Nanobody variants against a sialate O-acetylesterase domain-containing protein

The target is a sialate O-acetylesterase domain-containing protein, possibly a single domain of it: MAGFLWWQGDKDRYNAAHSAMYGKNLVQLFKALRKEFNAPKAKMVVATLGQTDKDEATGNEKMIIDGMFAFGKAYPGEAAVVYTHPLSMGSSSNAHYGGNAKTYMNVGLGMGAAMVELLKGAK

The starting binder is a nanobody, numbered sequentially along its chain: QVQLVESGGGVVQPGRSLRLSCAASGFTFSSASMGWYRQAPGKQRELVANIFSFGSSPNYADSVKGRFTISRDNSKNTMYLQMNSLKPEDTAVYYCAKLAVIYYRDYKNYWGQGTQVTVSS

In silico complex, binder last:
């Protein structure tokens, strides 16, 4: 098992407690996945929610994206965060970005590129 | 130091074409996602097109789809914007941008100085 790809968090923005704990929950998830799959060296790529602008976000959305970035910083060389706002078109992840398949392709390619760099540059 | 220098702006009649260039230095160009933005007087800066380092399709603003084409030449460290069928509403200062996308890299967008495009009779 080379790594884990994670693109979730849209429902958490409706709950302040979930939003505040998002980063800590990612740490727990990463550890649990490594243990469950017997993959102690597996990498993790987390993609942000496409509707969230890191420079303008407030409230629960800010807590979630800050938690994602904090997670990435806690695991240098082991985790990366793909900031997907520039890759996204349409409305929100809950609205499937207005049915824009191009957004999903761009996000997937970005996450794949991040994973390749983690696996190549694990240093 | 990241440097982005736009060129190719000018004054043209409606229906004509222009090609903008963005010469980039101070970073590994082939690993960077890039974009063109524009700002008309009294308006906010808006996305025109993005092109990504990882081979995805470019994104375009609805107002320019079918008329504008973003491209890059990694051997020349240069991004291009081909603007066909220009309209007066395309009049703006056009900015080249280096975009932060992957977090374990530089997270700041970088901007060029801009190049003026004016479409008028």
């Amino acid at each position: 098992m080379a790594g884990f790809l994670w693109w979730q968090g849209d429902k958490d923005r409706y709950n302040a407690a979930h939003s505040a704990m998002y980063g800590k929950n990612l740490v727990q998830l990463f550890k649990a996945l490594r243990k469950e799959f017997n993959a102690p060296k597996a990498k993790m790529v987390v993609a942000t929610l496409g509707q969230t602008d890191k420079d303008e976000a407030t409230g629960n959305e800010k807590m979630i994206i800050d938690g994602m970035f904090a997670f990435g910083k806690a695991y240098p060389g082991e985790a990366a965060v793909v900031y997907t706002h520039p890759l996204s078109m349409g409305s929100s992840s809950n609205a499937h970005y207005g049915g824009n398949a191009k957004t999903y392709m761009n996000v997937g390619l970005g996450m794949g590129a991040a994973m390749v760099e983690l696996l190549k540059g694990a240093k | 130091q990241v440097q982005l220098v736009e060129s190719g702006g000018g004054v043209v009649q409606p229906g004509r074409s222009l090609r903008l260039s963005c010469a980039a230095s101070g970073f590994t160009f082939s690993s960077a996602s890039m974009g063109w933005y524009r700002q008309a007087p009294g308006k906010q800066r808006e996305l025109v097109a993005n092109i990504f380092s990882f081979g995805s399709s470019p994104n375009y603003a609805d107002s320019v789809k079918g008329r504008f084409t973003i491209s890059r030449d990694n051997s020349k460290n240069t991004m291009y914007l081909q603007m066909n069928s220009l309209k007066p509403e395309d009049t703006a200062v056009y900015y080249c941008a280096k975009l932060a996308v992957i977090y374990y890299r530089d997270y700041k967008n970088y901007w060029g100085q801009g190049t003026q495009v004016t479409v008028s009779s």

Every structure and binding outcome here is a computational prediction rather than a measurement.

Problem: Is the V101->D variant predicted to improve on the starting design, our first baseline?

Solution: No, it is a step backward. The edit puts a negative charge in place of a small hydrophobic side chain in CDR3. Neither design docks reliably, so contacts cannot explain the loss.

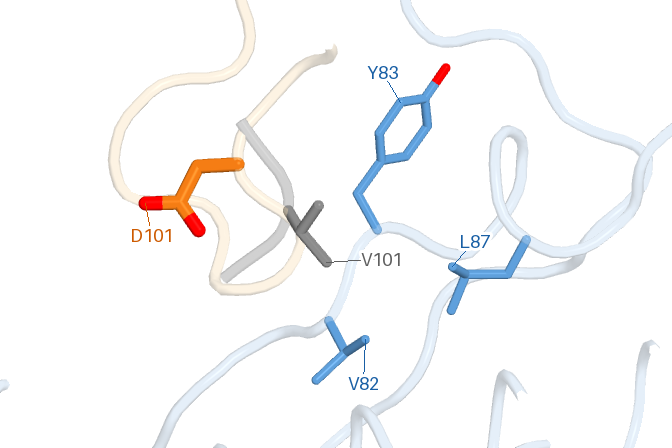
V101->D near target V82, Y83 and L87, with the old side chain gray, the new one orange and target residues blue. Only one of the repeated predictions is pictured each time, with dashes for its possible hydrogen bonds; only those that persist from model to model count as bonds in the text.

Problem: Should I prioritize P58->T/I102->L/Y103->R when choosing binders to make?

Solution: No, predicted binding falls. CDR2 loses a rigid proline, while CDR3 gets a differently branched hydrophobe and trades a ring for a positive charge. With no dependable pose, the cause stays open.

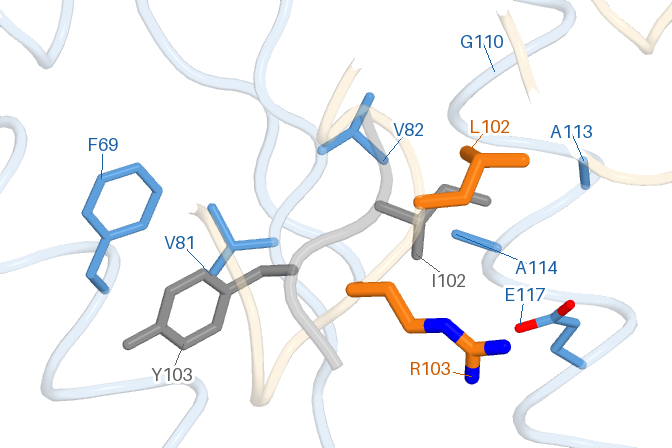
I102->L/Y103->R near target F69, V81, A113 and A114.

Problem: After Y107->Q, does predicted binding go down?

Solution: No, it goes up, and this variant becomes the baseline. A pose now emerges, though the glutamine replacing the CDR3 ring has no lasting contact with the target. The benefit may be indirect, perhaps through loop shape.

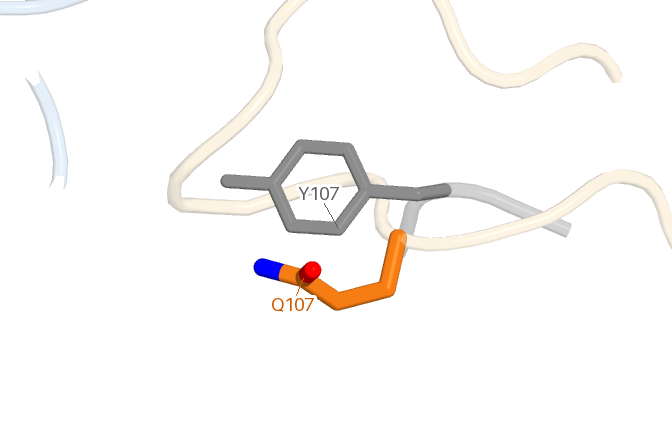
Y107->Q, with no target residue near enough to draw.

Problem: Which way does predicted affinity move with N109->D?

Solution: Upward, and the edit is kept. The CDR3 asparagine has no regular partner, whereas aspartate forms a salt bridge with target K54, which plausibly outweighs the like charge of nearby target D55. Binder Y104 also gains contact with target A122.

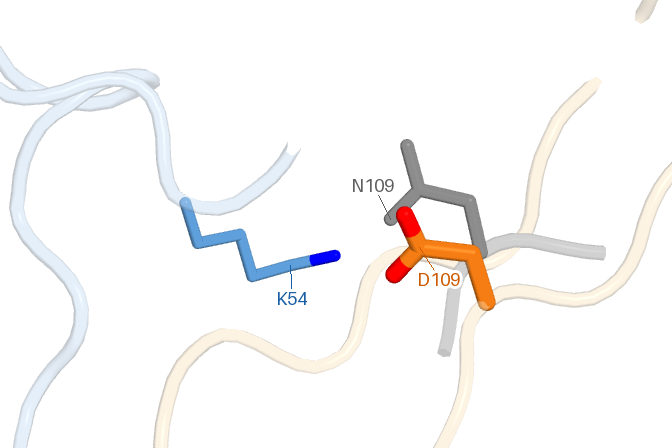
N109->D beside target K54.

Problem: Is V101->Y an upgrade over the baseline?

Solution: No, it is a large predicted downgrade. Binder V101 rests against target L87 and makes a backbone-to-backbone hydrogen bond with target Y83. With tyrosine there is no reliable pose, suggesting that a ring is too bulky where the backbones meet.

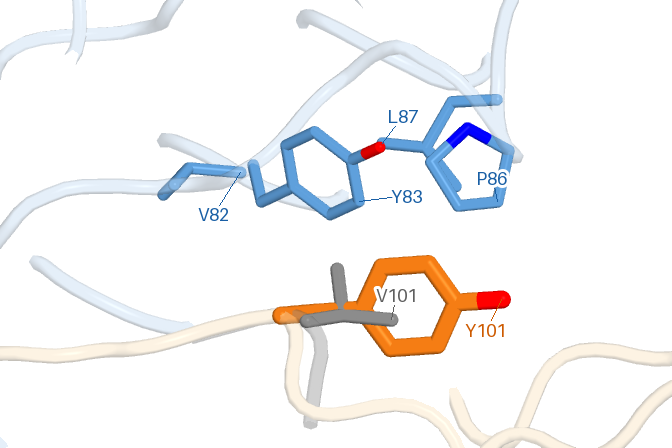
V101->Y near target V82, Y83, P86 and L87.

Problem: Is F54->Y predicted to be an improvement?

Solution: No, it is a long step backward. In CDR2, binder F54 sits on a nonpolar helical patch of target L87, L109, G110 and A113. Adding a hydroxyl leaves the docking uncertain, possibly because burying a polar group there is costly.

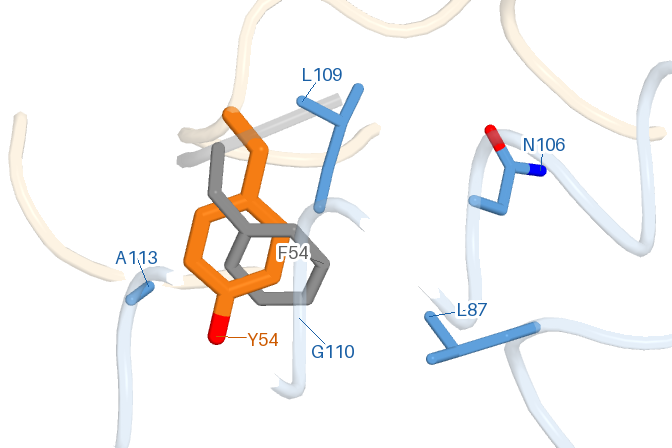
F54->Y near target L87, L109, G110 and A113.

Problem: Does V101->Y/I102->V/D109->W deserve priority?

Solution: No, predicted binding falls sharply, with no convincing pose. These CDR3 edits enlarge the valine next to target L87, shorten the isoleucine on target A113 and A114, and remove the charge paired with target K54. V101->Y is very damaging alone and could suffice to explain this.

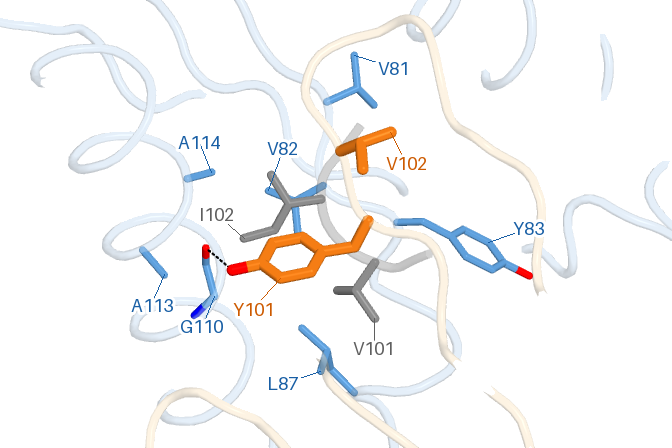
V101->Y/I102->V near target Y83, L87, A113 and A114.

Problem: Does L99->R lower predicted binding?

Solution: Yes, it goes down. The CDR3 leucine only grazes target P86, while arginine forms a salt bridge with target D55 but approaches the like charge of target K54. Binder Q44, Y104 and Q107 gain contacts with target E56, K123 and F69, respectively. However, binder N50 loses its hydrogen bond to target P86, and binder D106 its salt bridge with target K73. The repulsion and losses may outweigh the gains.

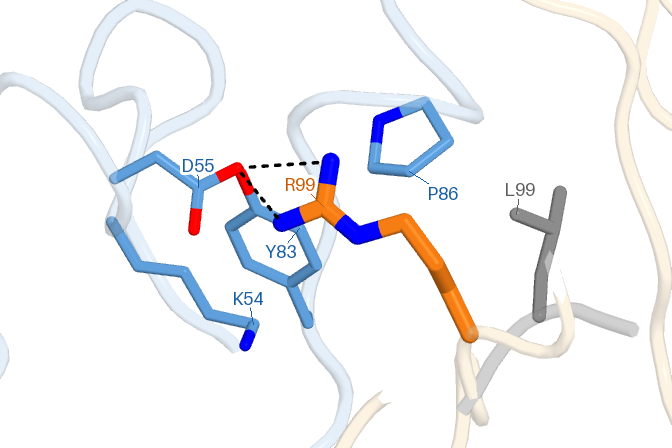
L99->R near target K54, D55, Y83 and P86.

Problem: Where does F54->L/S57->H/V101->F take predicted affinity?

Solution: Steeply downward. In the baseline, binder F54 covers the nonpolar patch, S57 meets target K102, and V101 lies on target L87. The variant has no settled pose. A ring at binder position 101 may again crowd the site, but the edits' effects cannot be separated.

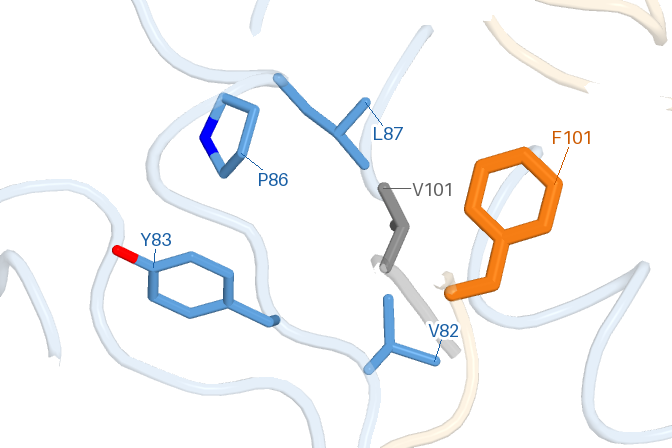
V101->F near target V82, Y83, P86 and L87.

Problem: Would F54->Y/Y103->Q/Y104->A be an upgrade?

Solution: No, it is a major predicted downgrade. In CDR3, binder Y103 lies against target K54, F69, V81 and Y83, pairing backbones with V81, while binder Y104 covers target A80, E117, L118 and A122. The variant has no dependable pose. Losing both rings probably costs packing, although F54->Y is already very harmful alone.

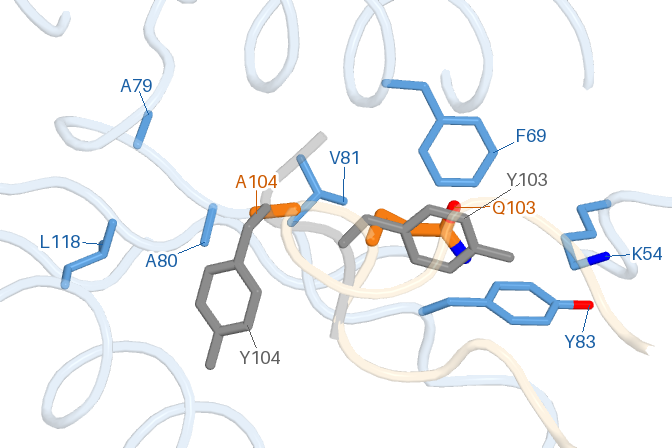
Y103->Q/Y104->A near target F69, A80, V81, Y83 and L118.

Problem: Is F52->G expected to improve on the baseline?

Solution: No, it is a big step back. The CDR2 ring presses against target P86 and L87. Glycine removes that surface and may loosen the loop, either of which could explain why the docking becomes uncertain.

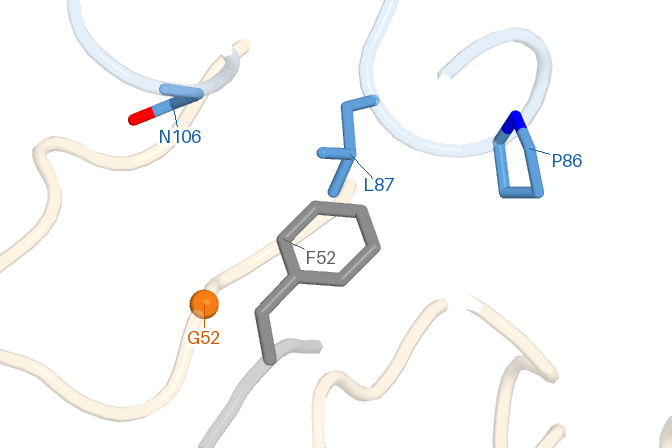
F52->G near target P86, L87 and N106.

Problem: Should G55->F be high on my list?

Solution: No, predicted binding drops heavily. This CDR2 glycine just brushes target N106 and L109, and with phenylalanine no clear pose remains. There may be too little room, or the loop may need a backbone shape that favors glycine.

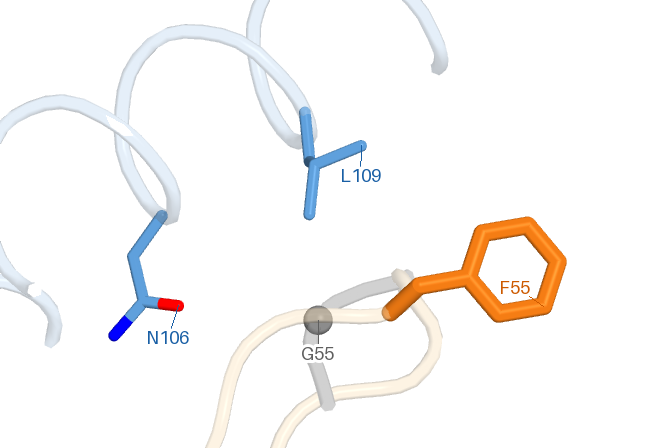
G55->F, laid onto the baseline's pose, near target N106 and L109.

Problem: With N59->M, does predicted binding go down?

Solution: No, it stays about level, so the baseline is unchanged. The CDR2 asparagine hydrogen-bonds to the backbone of target P86 and L87 and touches target M89. Methionine instead lies against target S88, M89 and K102, apparently trading hydrogen bonds for packing of similar worth.

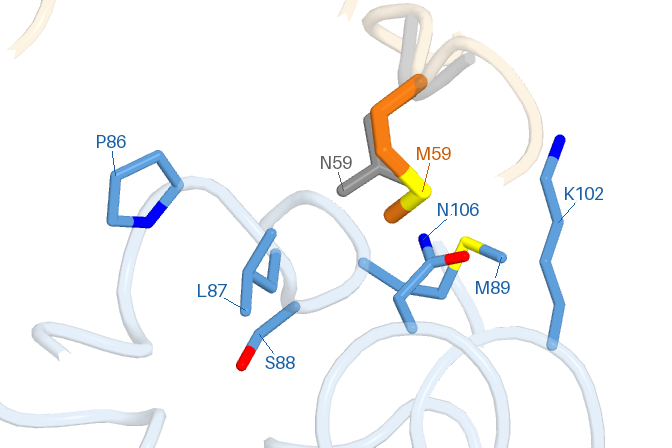
N59->M near target P86, L87, S88, M89 and K102.

Problem: In which direction does I102->V move predicted affinity?

Solution: Downward. The CDR3 isoleucine spans target A113 and A114, but the shorter valine reaches only A114. Binder Y104 also loses contact with target E117 and A122. Reach along this helix seems to matter.

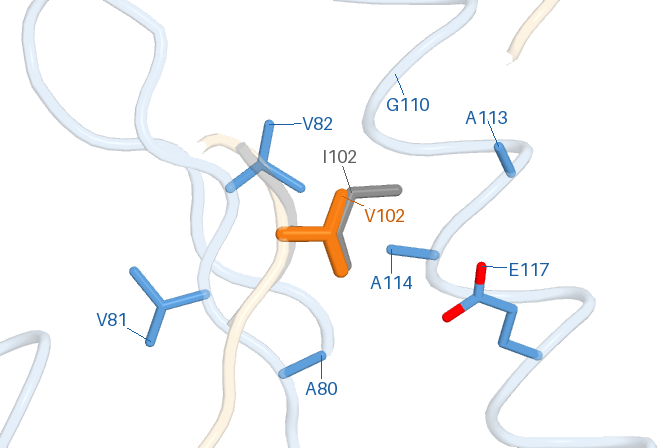
I102->V near target A113, A114 and E117.

Problem: Does F52->Q/S57->N/N59->F count as an upgrade?

Solution: No, it is a severe predicted downgrade. In CDR2, Q52 keeps target L87 but loses P86. Binder N57 keeps target K102 and adds a backbone hydrogen bond to target N106, while binder F59 touches target S88 and M89 without the asparagine's hydrogen bonds. Binder F54 and Y104 lose target A113 and A122, respectively. Removing the F52 ring is a plausible cause, given F52->G, but is not isolated here.

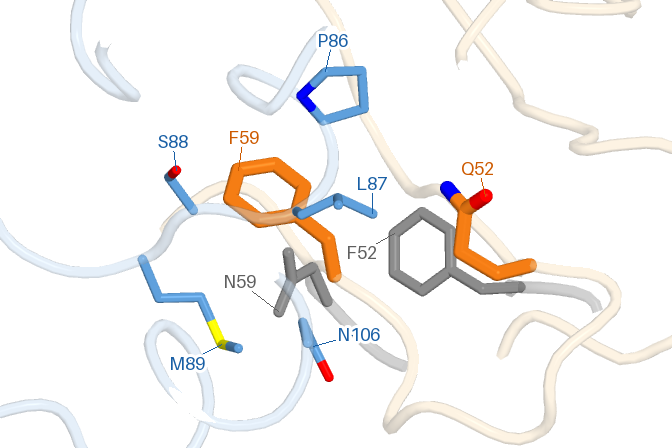
F52->Q/N59->F near target P86, L87, S88 and M89.

Problem: Is S56->G predicted to do better than the baseline?

Solution: Yes, it is an improvement and is carried forward. The CDR2 serine skims target L109, and glycine only lightly meets target N106 and L109. Binder I102 meanwhile exchanges target A113 for V82. These contacts explain little, though glycine may let the loop turn more easily.

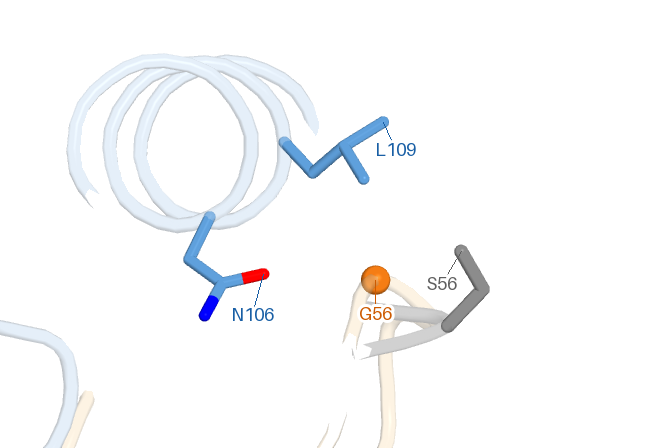
S56->G near target N106 and L109.

Problem: Is F54->W worth prioritizing?

Solution: No, predicted binding falls a long way. Tryptophan keeps target L87, L109 and G110 and adds A113. Binder P58 gains a backbone hydrogen bond to target K102, and binder I102 shifts from target V82 back to A113. However, binder F52 loses target N106 and binder Y104 loses target A114. The larger ring may disturb the fit of both loops.

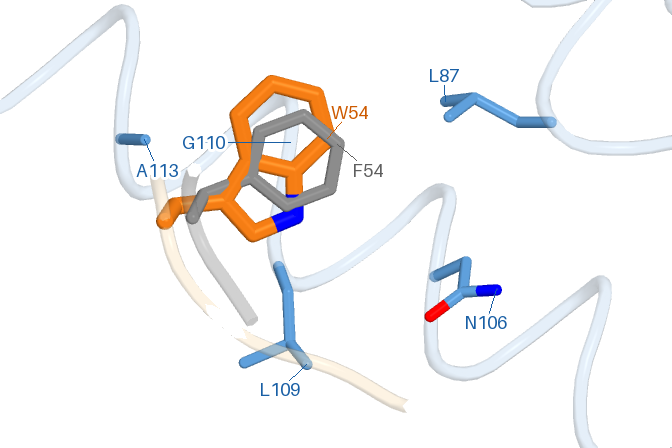
F54->W near target L87, L109, G110 and A113.

Problem: After N59->L/I102->M/D106->Q, does predicted binding decline?

Solution: No, it rises, and these edits are kept. In CDR2, L59 gives up the asparagine's hydrogen bonds and nestles against target L87, S88, M89 and K102. In CDR3, M102 meets target G110 and A113 in place of V82 and A114, while Q106 loses the salt bridge with target K73 and has no steady partner. Binder V101 gains target P86, and target E117 gains a hydrogen bond from binder Y104 and a salt bridge with binder R105. No single edit can take the credit.

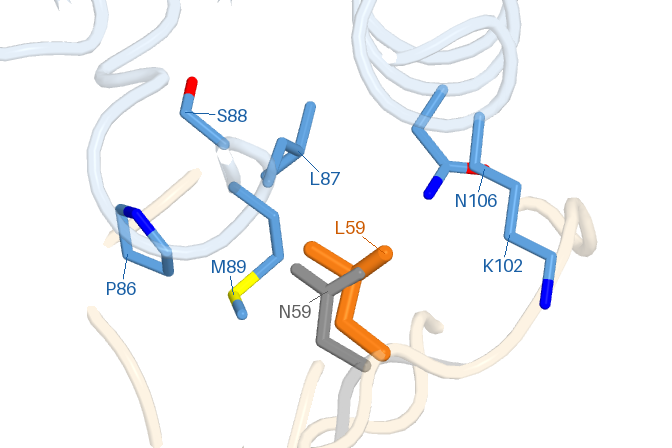
N59->L near target L87, S88, M89 and K102.

The best design overall carries S56->G/N59->L/I102->M/D106->Q/Y107->Q/N109->D. It has a confidently modelled interface and is predicted to bind far better than the start: QVQLVESGGGVVQPGRSLRLSCAASGFTFSSASMGWYRQAPGKQRELVANIFSFGGSPLYADSVKGRFTISRDNSKNTMYLQMNSLKPEDTAVYYCAKLAVMYYRQQKDYWGQGTQVTVSS

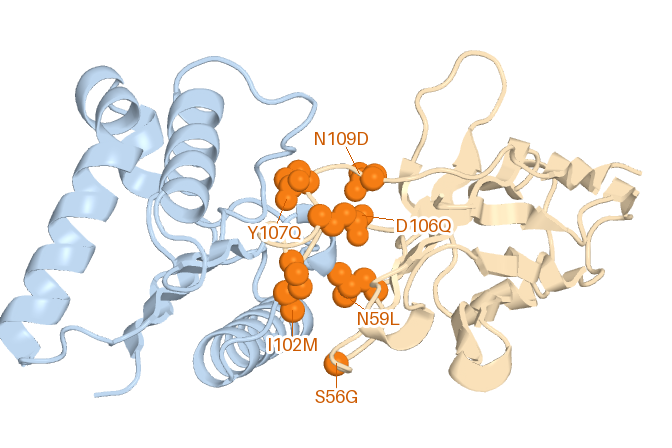
The final complex, with the target pale blue, the binder pale orange and side chains that differ from the start as orange spheres.

The predictions favor a closely fitted, largely hydrophobic interface built from CDR2 and CDR3. In CDR2, they favor phenylalanine at 52 against target P86 and L87, phenylalanine at 54 against target L87, L109 and G110, and glycines at 55 and 56. Binder position 59 accepts asparagine or methionine, with leucine in the best combination.

In CDR3, they favor a compact valine at 101 and tyrosine at 103, whose backbones pair with target Y83 and V81, and a hydrophobe longer than valine at 102. Binder Y104 and R105 engage target E117 in the best design. Glutamine is preferred to tyrosine at binder 107, and aspartate to asparagine at 109, although the aspartate's salt bridge is absent from the final model.

On the binder, the predictions argue against aspartate or a ring at 101, tyrosine or tryptophan at 54, phenylalanine at 55, arginine at 99 and loss of the ring at 52. A new contact is not enough by itself to raise predicted binding, so each is best weighed against what the rest of the interface gives up.